The binder covered a mostly helical surface of a globin domain-containing protein from the nematode Steinernema, where charged side chains lay among nonpolar ones and a short loop ran along one side. It was an antibody Fv, numbered here sequentially along each chain. All structures and binding changes described came from computational prediction, and none was measured.

Target sequence: MPSACSCFGFGTRRKSDSVGVAAAPKPASNQTAPANPSTSAADARIPLNERQKFLLVANWKGISRKASETGATMFVQLLRSNEQFYEVFNFGHVRSSTKEEQLQDERITKHAETVMKMLDVVISNVKDADYMFQLLQKSGAEHAYRPRFQPEMFWKIEEPFLFAVKEILQDRYTENMDQIYRVIIKIILSSLEEACREESVRKAIKNGTKNS

Starting design: VH: QVQLTESGPGLVAPSQSLSITCTVSGFSLEYYEIHWVRQPPGKGLEWLVVILSSGRTYYNSALKSRLSISKDNSKSQVFLKMNSLQTDDTAMYYCARHGYFQYWGQGTTLTVSS VL: DIELTQSPATLSVTPGDSVSLSCRASQSVIMVLHWYQQKSHESPRLLIKYAAQLMSGIPSRFSGSGSGTDFTLSINSVETEDFGMYFCQQDLNYPYTFGGGTKLEIK

The two are predicted to dock like this:
């Protein structure tokens, strides 16, 4: 069953570069966002003001520079807190391994990097709500077609994500940043879950499982 | 569909302890947190406690010494226990899912009276 | 603890009036503030999440605004079905807290 190693991430186990991530190229002129993007400042879908979005992006750079370490910390925490996920992600062979061995396992760290790439592109684009939610919609819907994945599984990322970010940032993880990260991760996970659930319904209707 | 249903003893004497149960369906307690909120007759809502999907708990600080929460994922049940009941614990007790409460049970009334 | 103060405590109006209900937080909750309606003998109903996001199925005459410490729920042209209690709630920090409520009643 050599399948779904890219759960929670954008790309699949192959270069599915057309899949749900950056499939819509980011406008080249986005750097001149002069246009008082007042719409983004008032966008209720992301309950952060412009100052908080700025702080998030700036603070996240510390995570981006350590994406591999952060991803491994988060993903190992996820697996060790949710034993059923070893089978879902096809990592049963390391279930009995120590935490330190899992943090160094090449297959785990490669998968964790995929998850971190999704989070990185989403969080780095928090100032462009339409683009951010487009990415989340595509990624969430794609997960409806992954074996053994259920939409509610996204919520298991919340605590491991916050744990990993806090571990990596240490003193830079202030109370203010904790509040901002808690807000943004909930928005991300809610969006992914909703998109996945909606696509699962569409899939079931197309298959005619309700026509009886 | 997502449903929550509270059940409890209804009438209890002061100083006793109680256990109220929230039974859920349409979702798994492995993935979702459950909160308890109460409402005394004719008064506002008071948040009591949460149990996260991980089992971690957070309590209303004023009531923490008298409250405990636990769950049984396999039975889809969450248990609220409250000790040293007083008459002002008389209220409707609700369970609800998530931090902004889209899904609520219908509530169960607790009356504390001698 | 983040204290939420709602005002007015009671608002008496005639159907067709437009109203605004206030919720003030003792410290910033960013936009992590939600509004509920509760009718007699019913469970609360979530109207608006994150200050301004109208929930699916809620009439468009309801809207929310605000950030930081000051929040407003507005009802444009109140209908008879809107009478009841309205609560604000924050879930930014534990313990989560509710406002004391505003009763919307027919004049």
């Amino acid at each position: 069953m050599p399948s779904a190693c890219s759960c929670f991430g954008f790309g699949t186990r192959r270069k599915s570069d057309s899949v749900g991530v950056a499939a819509a190229p980011k406008p080249a002129s986005n750097q001149t966002a002069p246009a008082n993007p007042s719409t983004s400042a008032a966008d209720a879908r992301i309950p952060l003001n412009e100052r908080q979005k700025f702080l998030l992006v700036a603070n996240w750079k510390g995570i981006s520079r350590k994406a591999s370490e952060t991803g491994a910390t988060m993903f190992v925490q996820l697996l060790r807190s949710n034993e059923q996920f070893y089978e879902v992600f096809n990592f049963g062979h390391v279930r009995s391994s120590t935490k330190e061995e899992q943090l160094q396992d090449e297959r785990i760290t490669k998968h964790a990097e995929t998850v971190m790439k999704m989070l990185d592109v989403v969080i780095s684009n928090v100032k462009d709500a339409d683009y951010m939610f487009q990415l989340l919609q595509k990624s969430g819907a794609e997960h409806a077609y992954r074996p053994r994945f259920q939409p509610e599984m996204f919520w298991k990322i919340e605590e491991p994500f916050l744990f990993a970010v806090k571990e990596i940032l240490q003193d830079r993880y202030t109370e203010n940043m904790d509040q901002i990260y808690r807000v943004i991760i909930k928005i991300i996970l809610s969006s992914l879950e909703e998109a996945c659930r909606e696509e699962s319904v569409r899939k079931a209707i197309k298959n005619g499982t309700k026509n009886s | 569909q997502v449903q929550l249903t509270e059940s409890g003893p209804g009438l209890v004497a002061p100083s006793q302890s109680l256990s109220i149960t929230c039974t859920v369906s349409g979702f798994s307690l492995e993935y979702y947190e459950i909160h308890w909120v109460r409402q005394p007759p004719g008064k506002g809502l008071e948040w009591l406690v949460v149990i996260l999907s991980s089992g971690r708990t957070y309590y209303n600080s004023a009531l923490k010494s008298r409250l405990s929460i636990s769950k049984d994922n396999s039975k889809s049940q969450v248990f609220l226990k409250m000790n040293s009941l007083q008459t002002d614990d008389t209220a409707m007790y609700y369970c609800a899912r998530h931090g902004y409460f889209q899904y609520w049970g219908q509530g169960t009334t607790l009356t504390v009276s001698s | 603890d983040i204290e939420l103060t709602q005002s007015p405590a009671t608002l008496s109006v005639t159907p067709g009036d437009s109203v605004s209900l206030s919720c003030r937080a003792s410290q910033s909750v960013i936009m992590v503030l939600h509004w509920y309606q509760q009718k007699s003998h019913e469970s609360p109903r979530l109207l608006i999440k994150y200050a301004a996001q109208l929930m699916s199925g809620i009439p468009s005459r309801f809207s929310g605004s605000g950030s930081g410490t000051d929040f407003t729920l507005s009802i444009n042209s109140v209908e008879t079905e809107d009478f009841g209690m309205y609560f604000c709630q924050q879930d930014l920090n534990y313990p989560y807290t509710f406002g004391g409520g505003t009763k919307l009643e027919i004049k």

At the start, heavy-chain Y31 in CDR-H1 lay against target E152, M153 and K156. Heavy-chain Y32 rested on target E152 and W155 and hydrogen-bonded to E193 and R197. The light chain covered the target's A44 to Q52 stretch and reached Q179 and I187. Each candidate was made from the template, the best design so far, and compared with it.

With light-chain L92Y in CDR-L3, computed binding went down sharply. Tyrosine leaned on target Q179 as leucine had, and heavy-chain Y31 gained contact with target F85. The larger ring may have fitted poorly, but the contacts did not explain the loss.

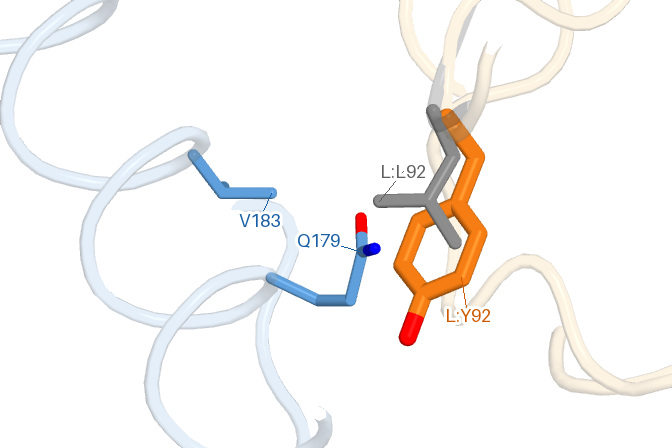
Light-chain L92Y near target Q179 and V183, with the old side chain gray, the new one orange and target residues blue. Throughout, dashed lines are the polar contacts of just the one model drawn; the discussion ignores those that don't recur across predictions.

The candidate combining heavy-chain S53F and light-chain Y50A was expected to be a much weaker binder. It could not be placed reliably on the target. In CDR-H2, S53 had only grazed target K156, while Y50 in CDR-L2 had covered target P47 and I187. Either added bulk at the first site or lost nonpolar contact at the second could have been responsible.

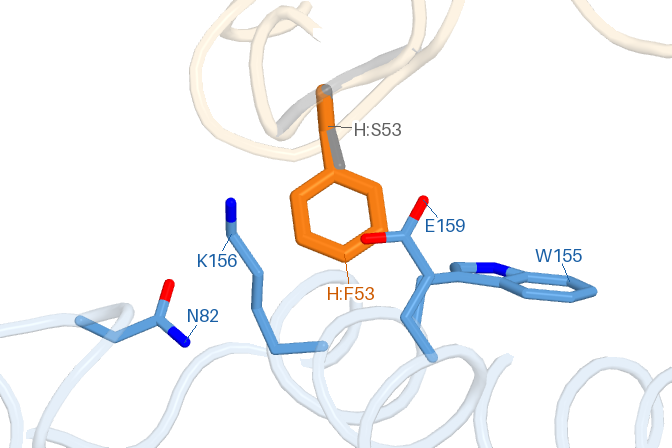
Heavy-chain S53F laid onto the template's pose, with target N82, W155, K156 and E159.

Heavy-chain Y31I together with L52R also sent computed binding far down. The position of the antibody became uncertain. Isoleucine removed the broad ring lying across target E152, M153 and K156, and arginine replaced a CDR-H2 leucine that had just brushed target E159. Any attraction to that glutamate apparently failed to rescue the pair.

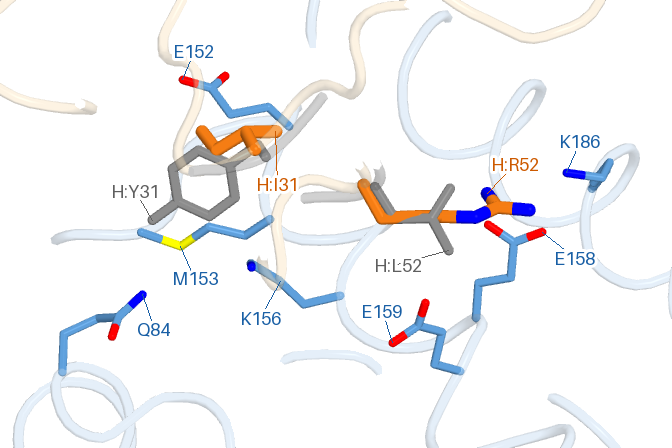
Heavy-chain Y31I and L52R laid onto the template's pose, with target residues including E152, M153, K156 and E159.

Heavy-chain H98Q, in CDR-H3, gave a candidate expected to be a far weaker binder. Histidine had rested against target W155, and with glutamine no dependable arrangement emerged. Contact between the rings may have helped to seat this particular template.

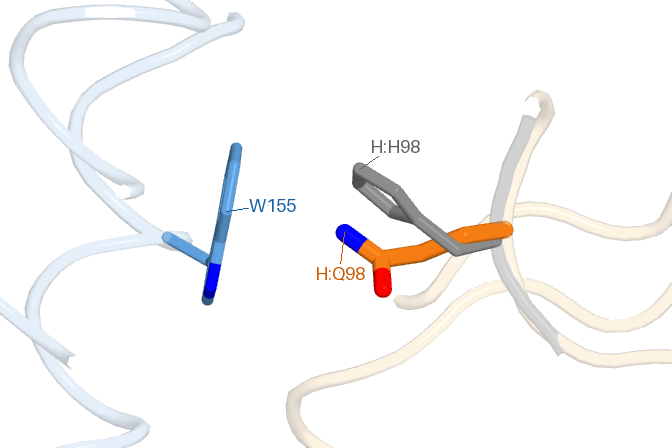
Heavy-chain H98Q laid onto the template's pose, beside target W155.

Computed binding went down with light-chain I30S in CDR-L1. Isoleucine had nestled against target L48 and Q52, whereas serine offered only a hydrogen bond to Q52. That bond probably did not repay the loss of nonpolar surface.

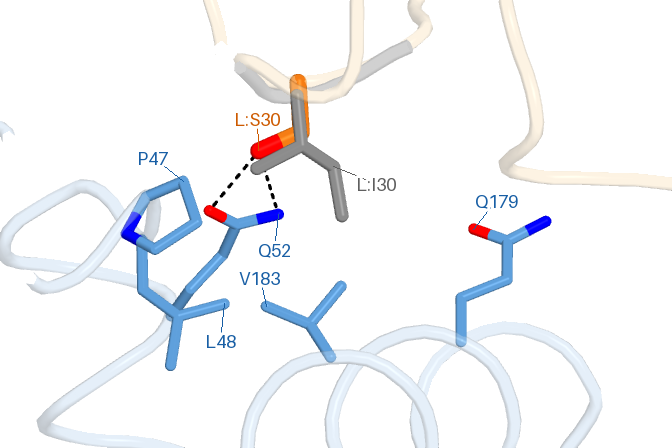
Light-chain I30S with target P47, L48, Q52, Q179 and V183.

After light-chain N93D in CDR-L3, computed binding fell a long way. Asparagine had made glancing contact with target Q179, and aspartate put a negative charge close to target E175. Since the two side chains are nearly the same size, repulsion was the likely cause. Heavy-chain Y31 again picked up target F85, without offsetting the loss.

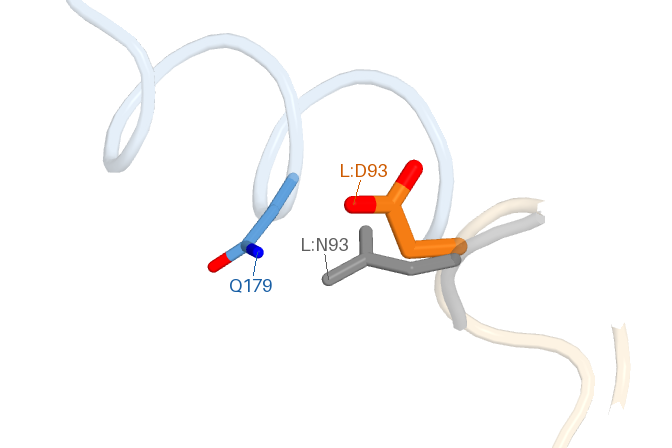
Light-chain N93D beside target Q179.

A candidate carrying heavy-chain L29V and R56S with light-chain M31Q was expected to be a stronger binder. Heavy-chain position 29 had no lasting target contact before or after, and light-chain Q31 kept the methionine's contact with target P47. In CDR-H2, S56 hydrogen-bonded to target E159, where arginine had held no steady contact. Nearby, heavy-chain L52 settled against E159 and S53 made a backbone hydrogen bond with target K156, although heavy-chain E33 came close to the like-charged target E158. A closer fit of CDR-H2 may have helped, but no edit could be credited alone. All three entered the template.

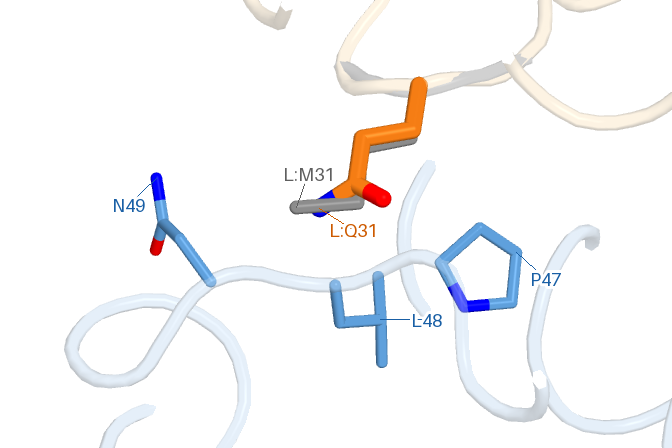
Light-chain M31Q with target P47, L48 and N49.

Light-chain I30M made computed binding go up. Methionine kept the contact with target Q52 and exchanged L48 for I180. Together with the serine result, this suggested that the site suited a sizeable nonpolar side chain, with an unbranched, flexible one fitting better. The edit was carried forward.

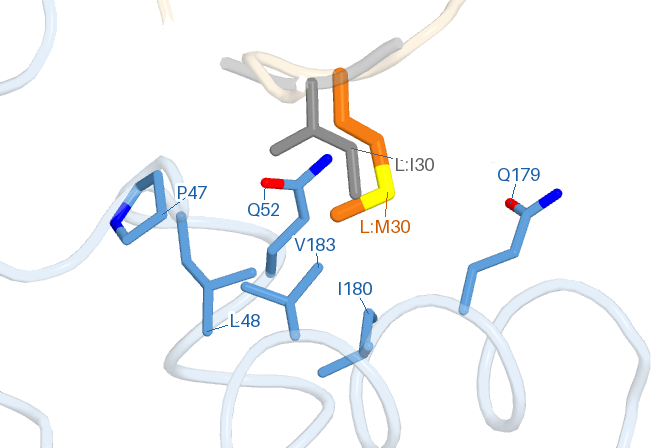
Light-chain I30M with target residues including L48, Q52 and I180.

Pairing heavy-chain Y31A with light-chain Y50A produced a steep drop in computed binding. No trustworthy placement was found. Alanine stripped away both the ring on target E152, M153 and K156 and the ring on target P47 and I187, so their separate contributions remained unknown.

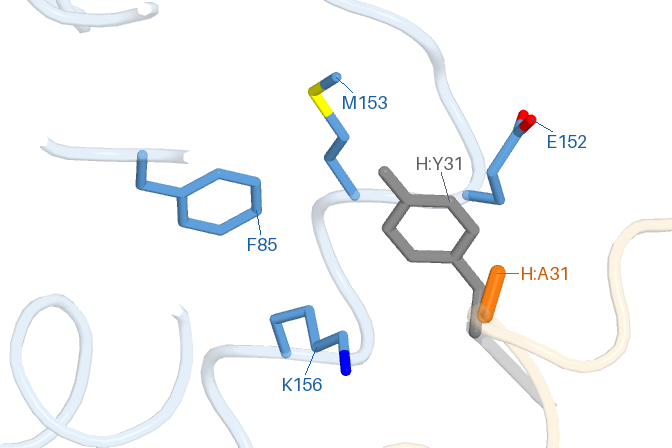
Heavy-chain Y31A laid onto the template's pose, with target F85, E152, M153 and K156.

Heavy-chain H98Q, made this time on the updated template, left computed binding about the same. Here histidine only skimmed target W155, as did glutamine. Elsewhere, light-chain Q53 gained a hydrogen bond to the backbone of target R45, and heavy-chain L52 lost its contact with target E159. The contrast with the earlier result suggested that histidine mattered when it sat firmly against the tryptophan, which depended on the rest of the design. The template was kept.

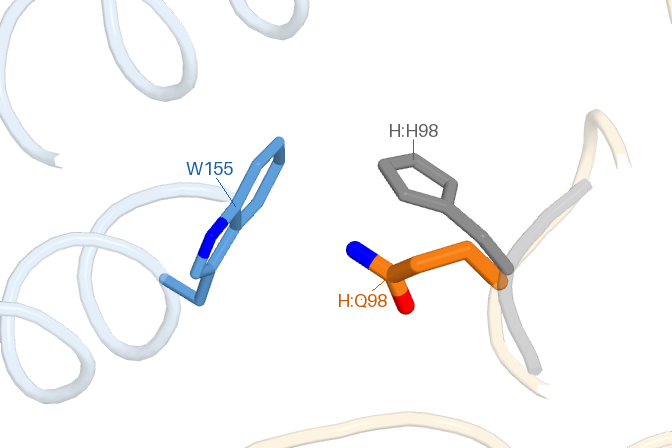
Heavy-chain H98Q beside target W155.

With heavy-chain Y31I and L52R plus light-chain Q31N, the candidate was expected to be a much weaker binder. Its placement was again unreliable. The edits replaced the tyrosine on target E152, M153 and K156 and the leucine now resting on E159, and shortened the side chain at target P47. The heavy-chain pair had already fared badly, so little could be learned about Q31N.

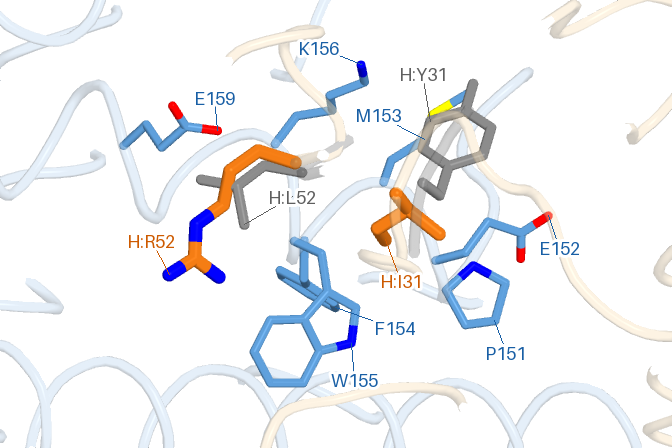
Heavy-chain Y31I and L52R laid onto the template's pose, with target P151 through K156 and E159.

Heavy-chain S56N with light-chain M30L and Q31M brought no appreciable change in computed binding. N56 hydrogen-bonded to target E159, which S56 by then only grazed. L30 kept target Q52 but lost I180, and M31 lay on target P47 as glutamine had. A gain and a loss may have cancelled, or each edit may have mattered little. None was kept.

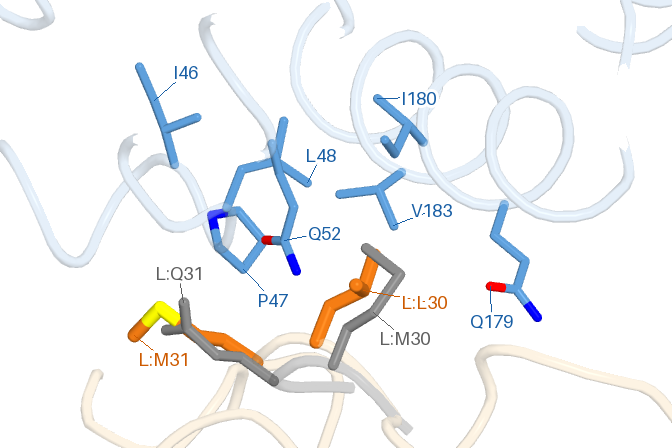
Light-chain M30L and Q31M with target residues including P47, L48, Q52 and I180.

Computed binding went far down when heavy-chain Y31I was combined with Y32N. The complex could not be modelled with confidence. Beyond the loss of Y31, asparagine removed a ring that had lain against target E152, W155 and E193 while hydrogen-bonding to E193 and R197. It was probably too short to serve both roles, though its effect was not isolated.

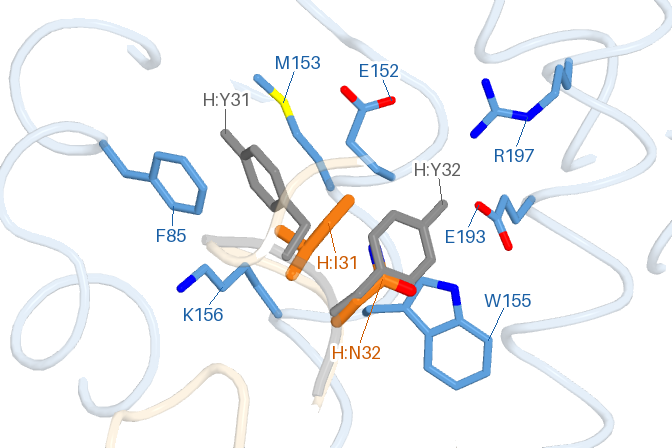
Heavy-chain Y31I and Y32N laid onto the template's pose, with target residues including E152, W155, K156, E193 and R197.

The candidate with heavy-chain S53Q and light-chain Q53W was expected to be a stronger binder. Heavy-chain Q53 traded the serine's backbone bond with target K156 for hydrogen bonds to target E158 and the backbone of W155. In CDR-L2, W53 gave up a hydrogen bond to the backbone of target A44 and spread over A44 and R45. Elsewhere, heavy-chain E30 leaned onto target K156, heavy-chain S54 added a backbone bond with E159, and light-chain Q31 bonded to the backbone of L48, while light-chain M30 lost I180. The longer polar reach and the broader ring were both plausible contributors, and both edits were kept.

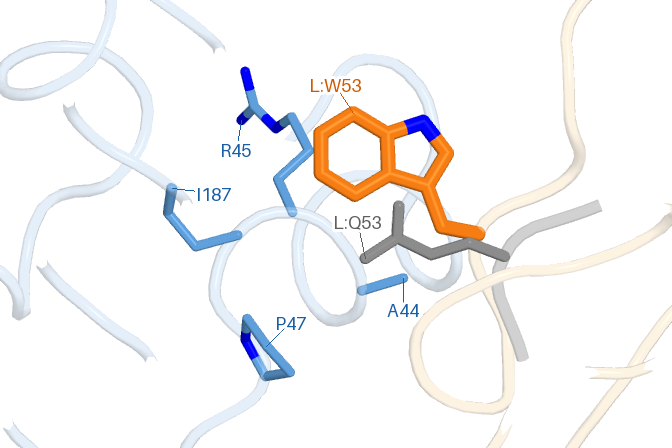
Light-chain Q53W with target A44, R45, P47 and I187.

That candidate was the best overall, with a confidently modelled interface, and was expected to be a far stronger binder than the starting design. It carried heavy-chain L29V, S53Q and R56S and light-chain I30M, M31Q and Q53W.

Final design: VH: QVQLTESGPGLVAPSQSLSITCTVSGFSVEYYEIHWVRQPPGKGLEWLVVILQSGSTYYNSALKSRLSISKDNSKSQVFLKMNSLQTDDTAMYYCARHGYFQYWGQGTTLTVSS VL: DIELTQSPATLSVTPGDSVSLSCRASQSVMQVLHWYQQKSHESPRLLIKYAAWLMSGIPSRFSGSGSGTDFTLSINSVETEDFGMYFCQQDLNYPYTFGGGTKLEIK

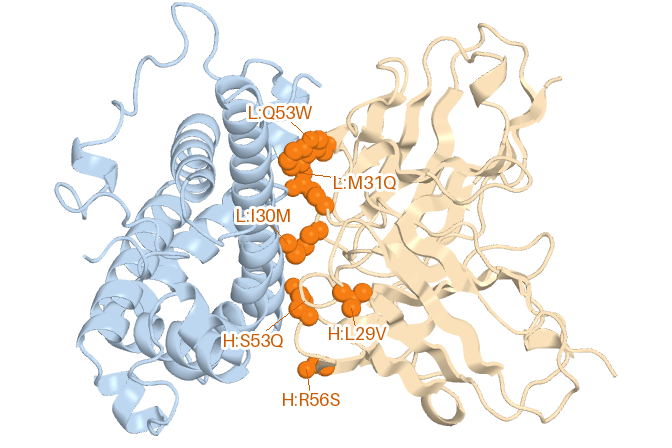
The whole final complex, with the target pale blue, the binder pale orange and side chains that differ from the start as orange spheres.

The predictions favored aromatic rings at heavy-chain Y31 and Y32, over target E152 to K156, and at light-chain Y50, over target P47 and I187. Every candidate lacking one of these tyrosines fared much worse, although none was changed alone. Heavy-chain H98 remained the safer choice beside target W155. Facing the acidic E158 and E159, the favored design offered neutral hydrogen-bonding side chains at heavy-chain 53 and 54, alongside leucine at 52. On the light chain, the predictions favored methionine at 30 against target Q52 and, as part of a pair of edits, tryptophan at 53 over A44 and R45, while 31 accommodated glutamine or methionine on P47. They argued against serine at light-chain 30, tyrosine at light-chain 92 and a negative charge at light-chain 93, near target E175.